Side-chain changes in a minibinder against ribitol-5-phosphate cytidylyltransferase

The starting design was a 78-residue minibinder that sat with its third strand paired against the backbone of bacterial ribitol-5-phosphate cytidylyltransferase. All structures here were modeled, so read every effect on binding as a prediction rather than a measurement.

Target sequence: MVVSALIFAGGSGSRMKTTTKPKQFLELYGKPIIIHTIEHFENHPMIDQIVIVCIEGWIDYLENLLLKFHIKKVVKIVSGGTTGQMSIFHGLAAMSDNIQPEDIILIHDGVRPLIDADIITNNIDCVRKHRTAITVKPVIETVIQVNAENAITNVVDRDSCQTAVAPQSFFLSDIYSLHLKAQEDGLIDMTDSATLVRYYGLELFTVMGGPENIKITTPSDFYIFKAIYEARENQQIFG

Starting binder sequence: SGELYNRIAARLDPSDQLEYIYNGDLIIVTVLGSADAAERFEDVLEDYIKTTNYDFFAFPPEDESAPIADYHFVLERR

The predicted pose of the binder on its target:
Amino acid sequence: MVVSALIFAGGSGSRMKTTTKPKQFLELYGKPIIIHTIEHFENHPMIDQIVIVCIEGWIDYLENLLLKFHIKKVVKIVSGGTTGQMSIFHGLAAMSDNIQPEDIILIHDGVRPLIDADIITNNIDCVRKHRTAITVKPVIETVIQVNAENAITNVVDRDSCQTAVAPQSFFLSDIYSLHLKAQEDGLIDMTDSATLVRYYGLELFTVMGGPENIKITTPSDFYIFKAIYEARENQQIFG
Amino acid sequence: SGELYNRIAARLDPSDQLEYIYNGDLIIVTVLGSADAAERFEDVLEDYIKTTNYDFFAFPPEDESAPIADYHFVLERR
């Protein structure tokens, strides 16, 4: 029984020059975003191994960072695919030689550095109980539906809504087989793992996370990350 | 300062739209609306990389196939 994390940061980057670094390597206090993310899984006692999906031209660079920051649980780095779904599949395929029925996989974004150990534990416990675990955030703003003319057509009951984020966690045998089936069906660009799994009829169960579990997609997100990181450091000092 | 911006802007297409902000030790450049403009901006950056004290980071949009999207770059002083 192996509990693995799959951390993906292998987005397209197809127009990026070799002299311009992917955003996951931008540093906060001397540590790249992706390393901040990896350390949560590295330091978690229930995580046995880590597989990373990385932009192809940056794999050697990442290997050097793993050595620099003393990351020991990463067992393989693979290149991404043409879509997020296919990037995740490349990581799953790297673990496909000896899948056991009880093996668990946590699928997580390399640019979500603001999770905690409890979220990882709760994902694993939820998979063991319910077969699936989808980390969520509460919806605190009103959610509306609009038409093509930007008229509001429905106000959604936000108390029944949650935002799906990461980690998204499954038995490895389940998610790997569903990826294979999706490819046979010509479905290669599903929004996330929750969408893929739900499409094939498996029940999805939630793990409540905090509002701080943001994905760093723009430079403003990096400053939000910095602010929250600093607040957490101050809390350690003052209690 | 605006000197880096002026040197870059002089080499771009007149229709290219950039926003650019100093924020601490970082320079944030937003290339508005076009992947082609972002590519031109990156081509200009290649010329300056060996002559500047900056590292350059790309923040592409989530959906690079979108016909209109903003591209962000962060320039971090070495």
């Amino acid at each position: 029984m192996v509990v693995s994390a799959l951390i993906f940061a292998g987005g397209s980057g197809s127009r990026m020059k070799t002299t311009t670094k992917p955003k996951q390597f931008l540093e906060l206090y001397g540590k790249p975003i992706i390393i901040h993310t990896i350390e949560h899984f590295e330091n978690h006692p229930m995580i046995d191994q880590i597989v990373i999906v990385c932009i192809e031209g940056w794999i050697d660079y990442l290997e050097n960072l793993l050595l620099k920051f003393h990351i020991k649980k990463v067992v393989k780095i693979v290149s991404g695919g043409t879509t997020g779904q296919m990037s995740i599949f490349h990581g799953l395929a790297a673990m496909s030689d000896n899948i056991q029925p009880e093996d668990i996989i946590l699928i997580h974004d390399g640019v979500r550095p603001l999770i905690d150990a409890d979220i990882i534990t709760n994902n694993i416990d939820c998979v063991r109980k319910h077969r699936t675990a989808i980390t969520v955030k509460p919806v605190i703003e009103t959610v509306i539906q609009v038409n093509a003319e930007n008229a509001i057509t429905n106000v959604v009951d936000r108390d029944s809504c949650q935002t799906a984020v990461a980690p998204q966690s499954f038995f490895l045998s389940d998610i790997y087989s569903l990826h294979l089936k999706a490819q046979e069906d010509g479905l290669i660009d599903m929004t996330d793992s929750a969408t893929l799994v739900r499409y094939y009829g498996l029940e999805l169960f939630t793990v409540m996370g905090g509002p701080e579990n943001i994905k760093i997609t723009t430079p403003s997100d990096f400053y939000i990350f910095k602010a929250i990181y600093e607040a957490r450091e101050n809390q350690q000092i003052f209690g | 300062s605006g000197e880096l911006y002026n040197r870059i802007a002089a080499r771009l297409d007149p229709s290219d739209q950039l926003e650019y902000i100093y924020n601490g030790d970082l320079i944030i450049v937003t290339v508005l609306g076009s992947a082609d403009a972002a590519e031109r901006f990156e081509d200009v950056l290649e010329d300056y990389i060996k002559t500047t004290n900056y590292d350059f980071f790309a923040f592409p949009p989530e959906d690079e196939s979108a016909p209109i999207a903003d591209y962000h770059f962060v320039l971090e002083r070495r």

Binder Phe56 and Ala58 made the backbone hydrogen bonds, to target Lys21 and Lys23. Binder Phe57 and Phe59 rested against target Leu26, while neighboring strands covered target Pro219 and Tyr223. The binder's second helix faced the target loop carrying Lys17 and Thr20. Each variant was compared with the baseline, the best design up to that point.

The first variant changed binder phenylalanine 56, which lay against target Thr20, to leucine. Relative to the start, predicted affinity was raised, and this became the baseline. Leucine kept the same contacts, and binder Glu46 gained a hydrogen bond to Thr20. A smaller side chain may have let the helix settle against the target loop.

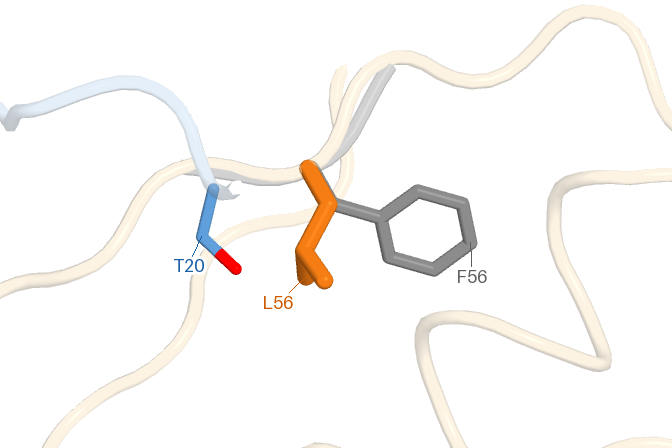
Phenylalanine 56 to leucine beside target Thr20, with the old side chain gray, the new one orange and target residues blue. The close-ups each come from a single predicted structure, whose polar contacts are dashed; the text goes by what most predictions agree on, which may be fewer bonds.

Binder phenylalanine 59, nestled among target Lys23, Leu26, Thr217, Thr218 and Pro219, was changed to tryptophan. Owing to this mutation, the modeled complex weakened, and Phe59 stayed. Tryptophan kept those neighbors and reached target Ile216, but binder Glu46 lost its hydrogen bond to target Thr20. The larger ring may have shifted the binder.

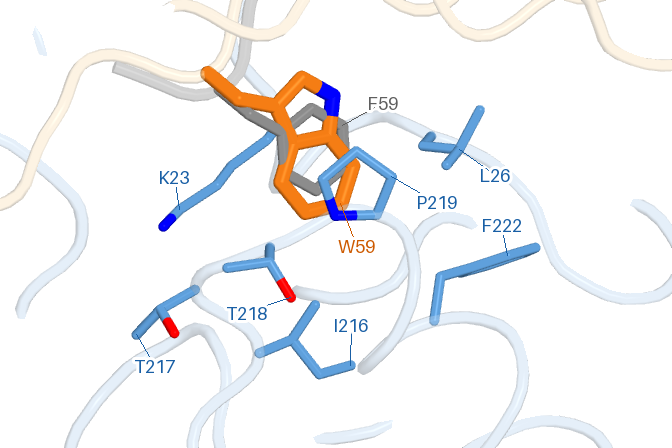
Phenylalanine 59 to tryptophan among target Lys23, Leu26 and Ile216 through Pro219.

The next variant combined glutamate 42 to methionine with phenylalanine 57 to isoleucine. Glu42 had hydrogen-bonded to target Thr20 and the Lys17 backbone, and Phe57 had touched target Lys21, Phe25 and Leu26. The pair rendered the binder far less sticky in the prediction and was dropped. Methionine only grazed the loop, and isoleucine lost Phe25. Either the missing hydrogen bonds or the missing aromatic contact could have been responsible.

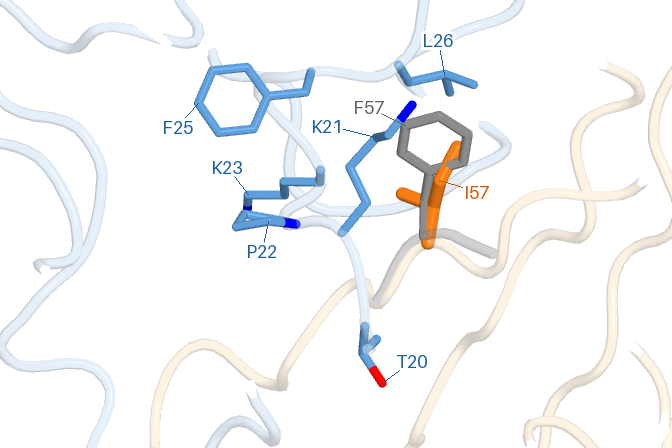
Phenylalanine 57 to isoleucine near target Lys21, Lys23, Phe25 and Leu26.

Aspartate 36 to glutamine came with glutamate 76 to tyrosine. Asp36, on the second helix, had brushed target Arg15, while Glu76, on the fourth strand, touched target Leu26 near the similarly charged Glu27. Predicted binding stayed about where it was, as did the baseline. Gln36 made no lasting contact, and Tyr76 still leaned on target Leu26. Any relief of charge repulsion was apparently small or offset.

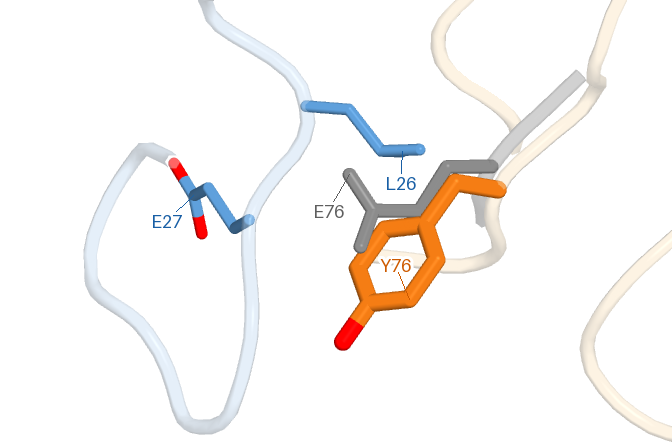
Glutamate 76 to tyrosine beside target Leu26 and Glu27.

Glutamate 76 to glutamine altered that same neighbor of target Leu26 and Glu27 on its own. The computed call was that binding was up, and the mutation joined the baseline. Gln76 touched both residues and hydrogen-bonded to the Glu27 backbone. The amide probably helped by removing a negative charge while supplying a well-placed hydrogen bond donor.

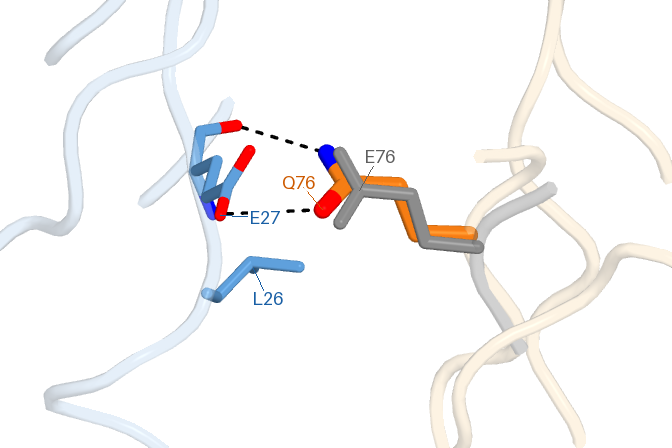
Glutamate 76 to glutamine beside target Leu26 and Glu27.

Aspartate 36 to tyrosine was paired with histidine 72 to leucine. In this baseline Asp36 formed a salt bridge with target Arg15, and His72, on the fourth strand, rested on target Thr218 and Pro219. With both introduced, predicted affinity fell, and neither was kept. Leu72 held the same neighbors, whereas Tyr36 found no stable partner. The lost salt bridge was a plausible cause, though a poorer fit at 72 could not be excluded.

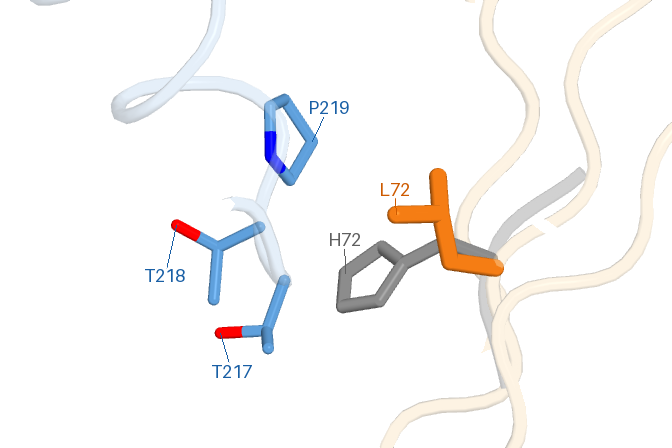
Histidine 72 to leucine near target Thr217, Thr218 and Pro219.

Consider phenylalanine 59 to valine, at the ring that spanned target Lys23, Leu26 and Thr217 through Pro219. Relative to the baseline, predicted affinity was greatly lowered, and Phe59 remained. Valine reached only Lys23. Together with the tryptophan result, this suggested a site sized for phenylalanine.

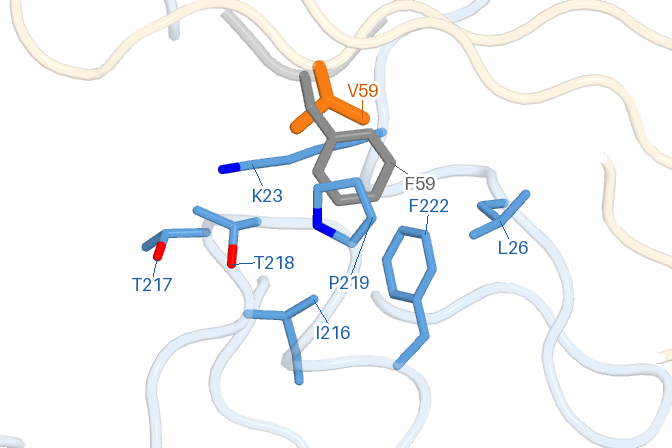
Phenylalanine 59 to valine among target Lys23, Leu26 and Ile216 through Pro219.

Asparagine 23 to aspartate came with phenylalanine 41 to alanine. Asn23, on the first strand, had touched target Tyr223 and bonded to it through the binder backbone; Phe41, on the second helix, had no regular target contact. With these mutations the modeled complex strengthened, and both were carried forward. Asp23 hydrogen-bonded to Tyr223, binder Ile28 gained contact with that tyrosine, and Ala41 stayed off the interface. A carboxylate is a good hydrogen bond acceptor, but an indirect effect of the smaller residue at 41 was also possible.

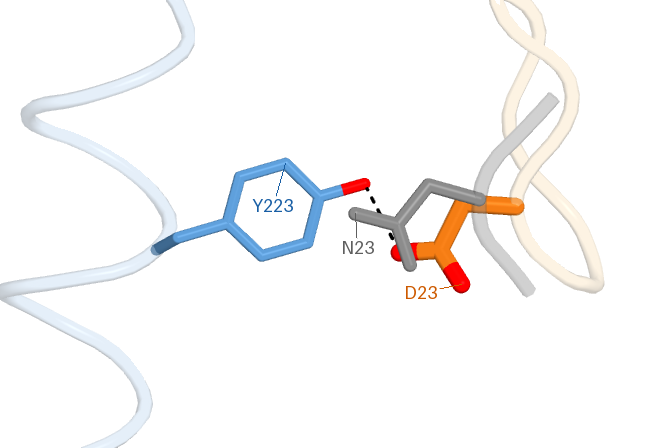
Asparagine 23 to aspartate beside target Tyr223.

Aspartate 43 to tyrosine replaced a helix residue that formed a salt bridge with target Lys17. This left the binder about as sticky as before in the prediction, and it was not adopted. Tyr43 made no persistent contact. The bridge may have been dispensable because binder Glu39 also paired with Lys17.

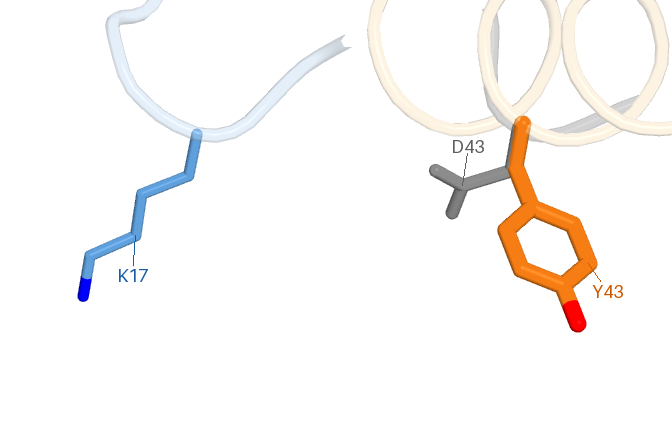
Aspartate 43 to tyrosine near target Lys17.

Phenylalanine 57 to aspartate was combined with glutamate 64 to tyrosine. Phe57 had lain against target Lys21, Phe25 and Leu26, while Glu64, in a loop, had no settled contact. Predicted binding went down sharply, and the baseline stood. Asp57 formed a salt bridge with Lys21 but lost Phe25, and binder Leu56 lost its backbone bond to Lys21. Tyr64 reached target Gly13 and Ser14. The new contacts seemingly could not replace aromatic packing and strand pairing, although neither mutation was tested alone.

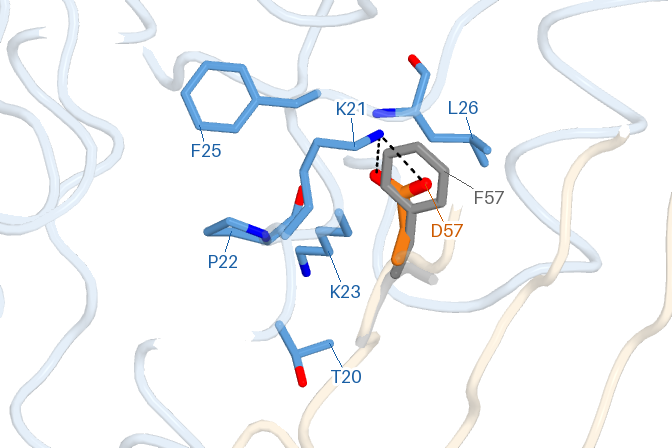
Phenylalanine 57 to aspartate near target Lys21, Phe25 and Leu26.

Leucine 56 to threonine changed the strand residue that touched target Thr20 and paired with the Lys21 backbone. The computed call was that binding was essentially flat, so Leu56 stayed. Threonine kept the backbone bond but lost the Thr20 packing, which suggested that this packing contributed little.

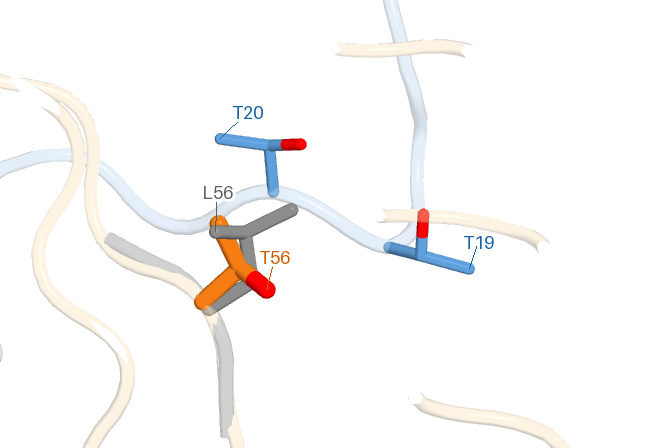
Leucine 56 to threonine beside target Thr19 and Thr20.

Leucine 56 to asparagine replaced the same neighbor of target Thr20. With it introduced, predicted affinity held about steady, and the baseline was unchanged. Asn56 kept the backbone pairing and hydrogen-bonded to Thr20, while binder Glu46 lost its own bond there, perhaps an even trade.

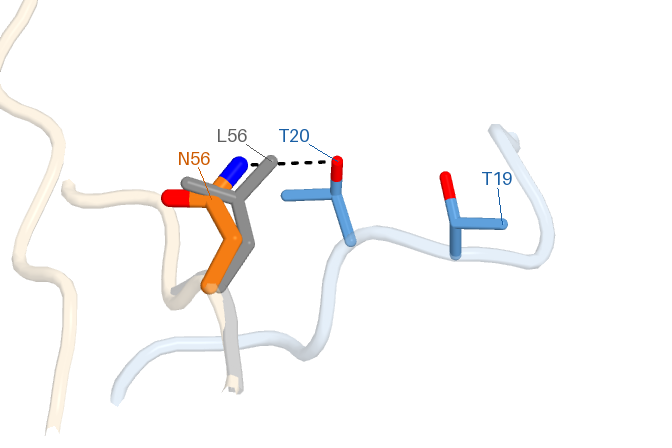
Leucine 56 to asparagine beside target Thr19 and Thr20.

Consider aspartate 43 to tryptophan with alanine 58 to aspartate. Asp43 had paired with target Lys17, and Ala58 with the backbone of target Lys21 and Lys23. Predicted affinity was neither clearly raised nor lowered, and the pair was set aside. Trp43 lost the salt bridge, while Asp58 kept the backbone bonds, touched target Thr20 and bridged to target Arg15. The changes may have canceled, or each may have mattered little.

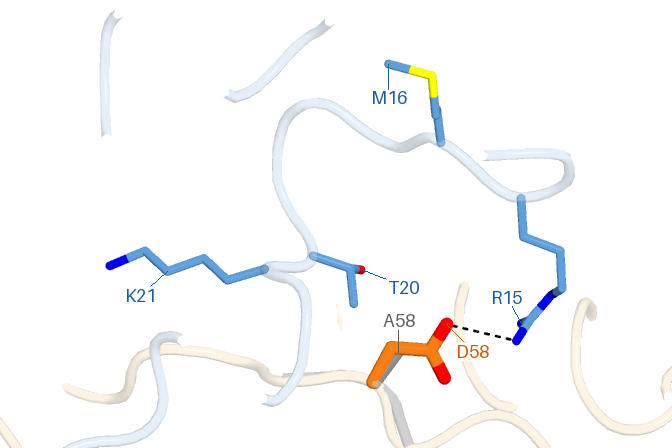
Alanine 58 to aspartate near target Arg15, Thr20 and Lys21.

Valine 74 to phenylalanine enlarged a fourth-strand residue that touched target Pro219. The modeled complex remained about as strong as before, and Val74 was retained. The ring added target Leu26 and Phe222, but binder Phe59 lost target Pro219 and binder His72 lost target Thr218. The extra bulk appeared to gain contacts at its neighbors' expense.

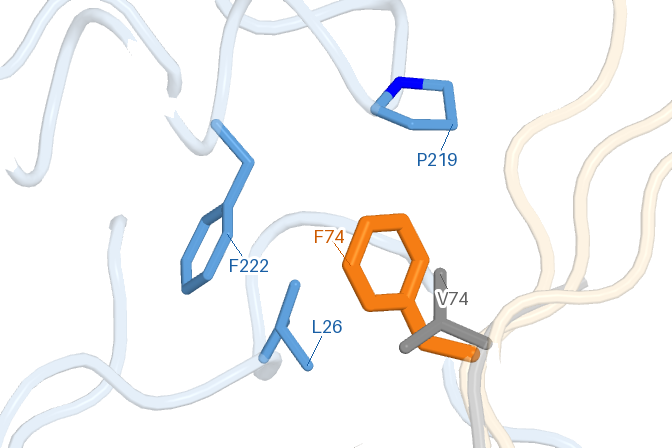
Valine 74 to phenylalanine among target Leu26, Pro219 and Phe222.

Glutamate 39 to glutamine came with leucine 56 to threonine. Glu39, on the second helix, had formed a salt bridge with target Lys17, and Leu56 had touched target Thr20. Predicted binding stayed roughly put, and neither was kept. Gln39 only skimmed target Arg15 and Lys17, while Thr56 here preserved leucine's contacts. Binder Asp43 probably still satisfied Lys17.

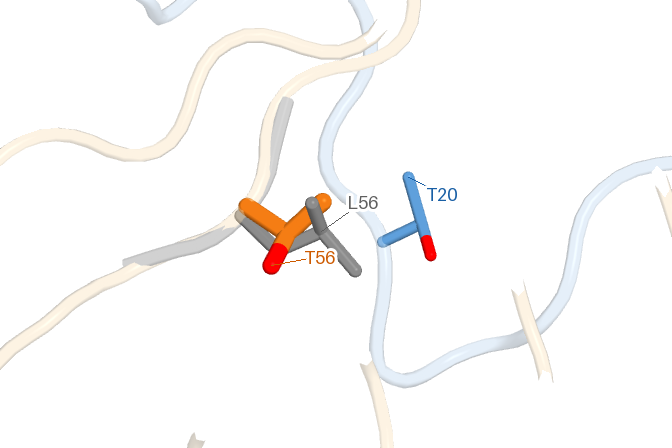
Leucine 56 to threonine beside target Thr20.

The best design overall carried asparagine 23 to aspartate, phenylalanine 41 to alanine, phenylalanine 56 to leucine and glutamate 76 to glutamine. It was predicted to bind far better than the start, with a confidently modeled interface.

Final binder sequence: SGELYNRIAARLDPSDQLEYIYDGDLIIVTVLGSADAAERAEDVLEDYIKTTNYDLFAFPPEDESAPIADYHFVLQRR

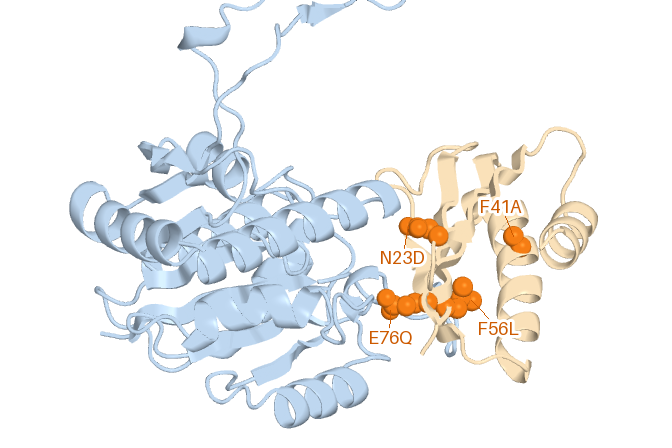
The whole final complex, with the target pale blue, the binder pale orange and side chains that differ from the start as orange spheres.

Against this target, the predictions favored a binder strand paired with the backbone of target Lys21 and Lys23 and bearing phenylalanines at 57 and 59. Both a larger and a smaller residue fared worse at 59, while the case for Phe57 rested on paired mutations. Binder position 56 preferred something smaller than phenylalanine, polar or not, and position 76 suited a neutral amide beside target Glu27. Binder Asp23, facing target Tyr223, was favored together with Ala41.

The predictions tolerated losing either binder Glu39 or Asp43 opposite target Lys17, and extra bulk at 43 or 74 brought no gain. They argued against giving up the central aromatic rings or placing an acid next to target Glu27, and suggested caution in replacing binder Glu42 or His72.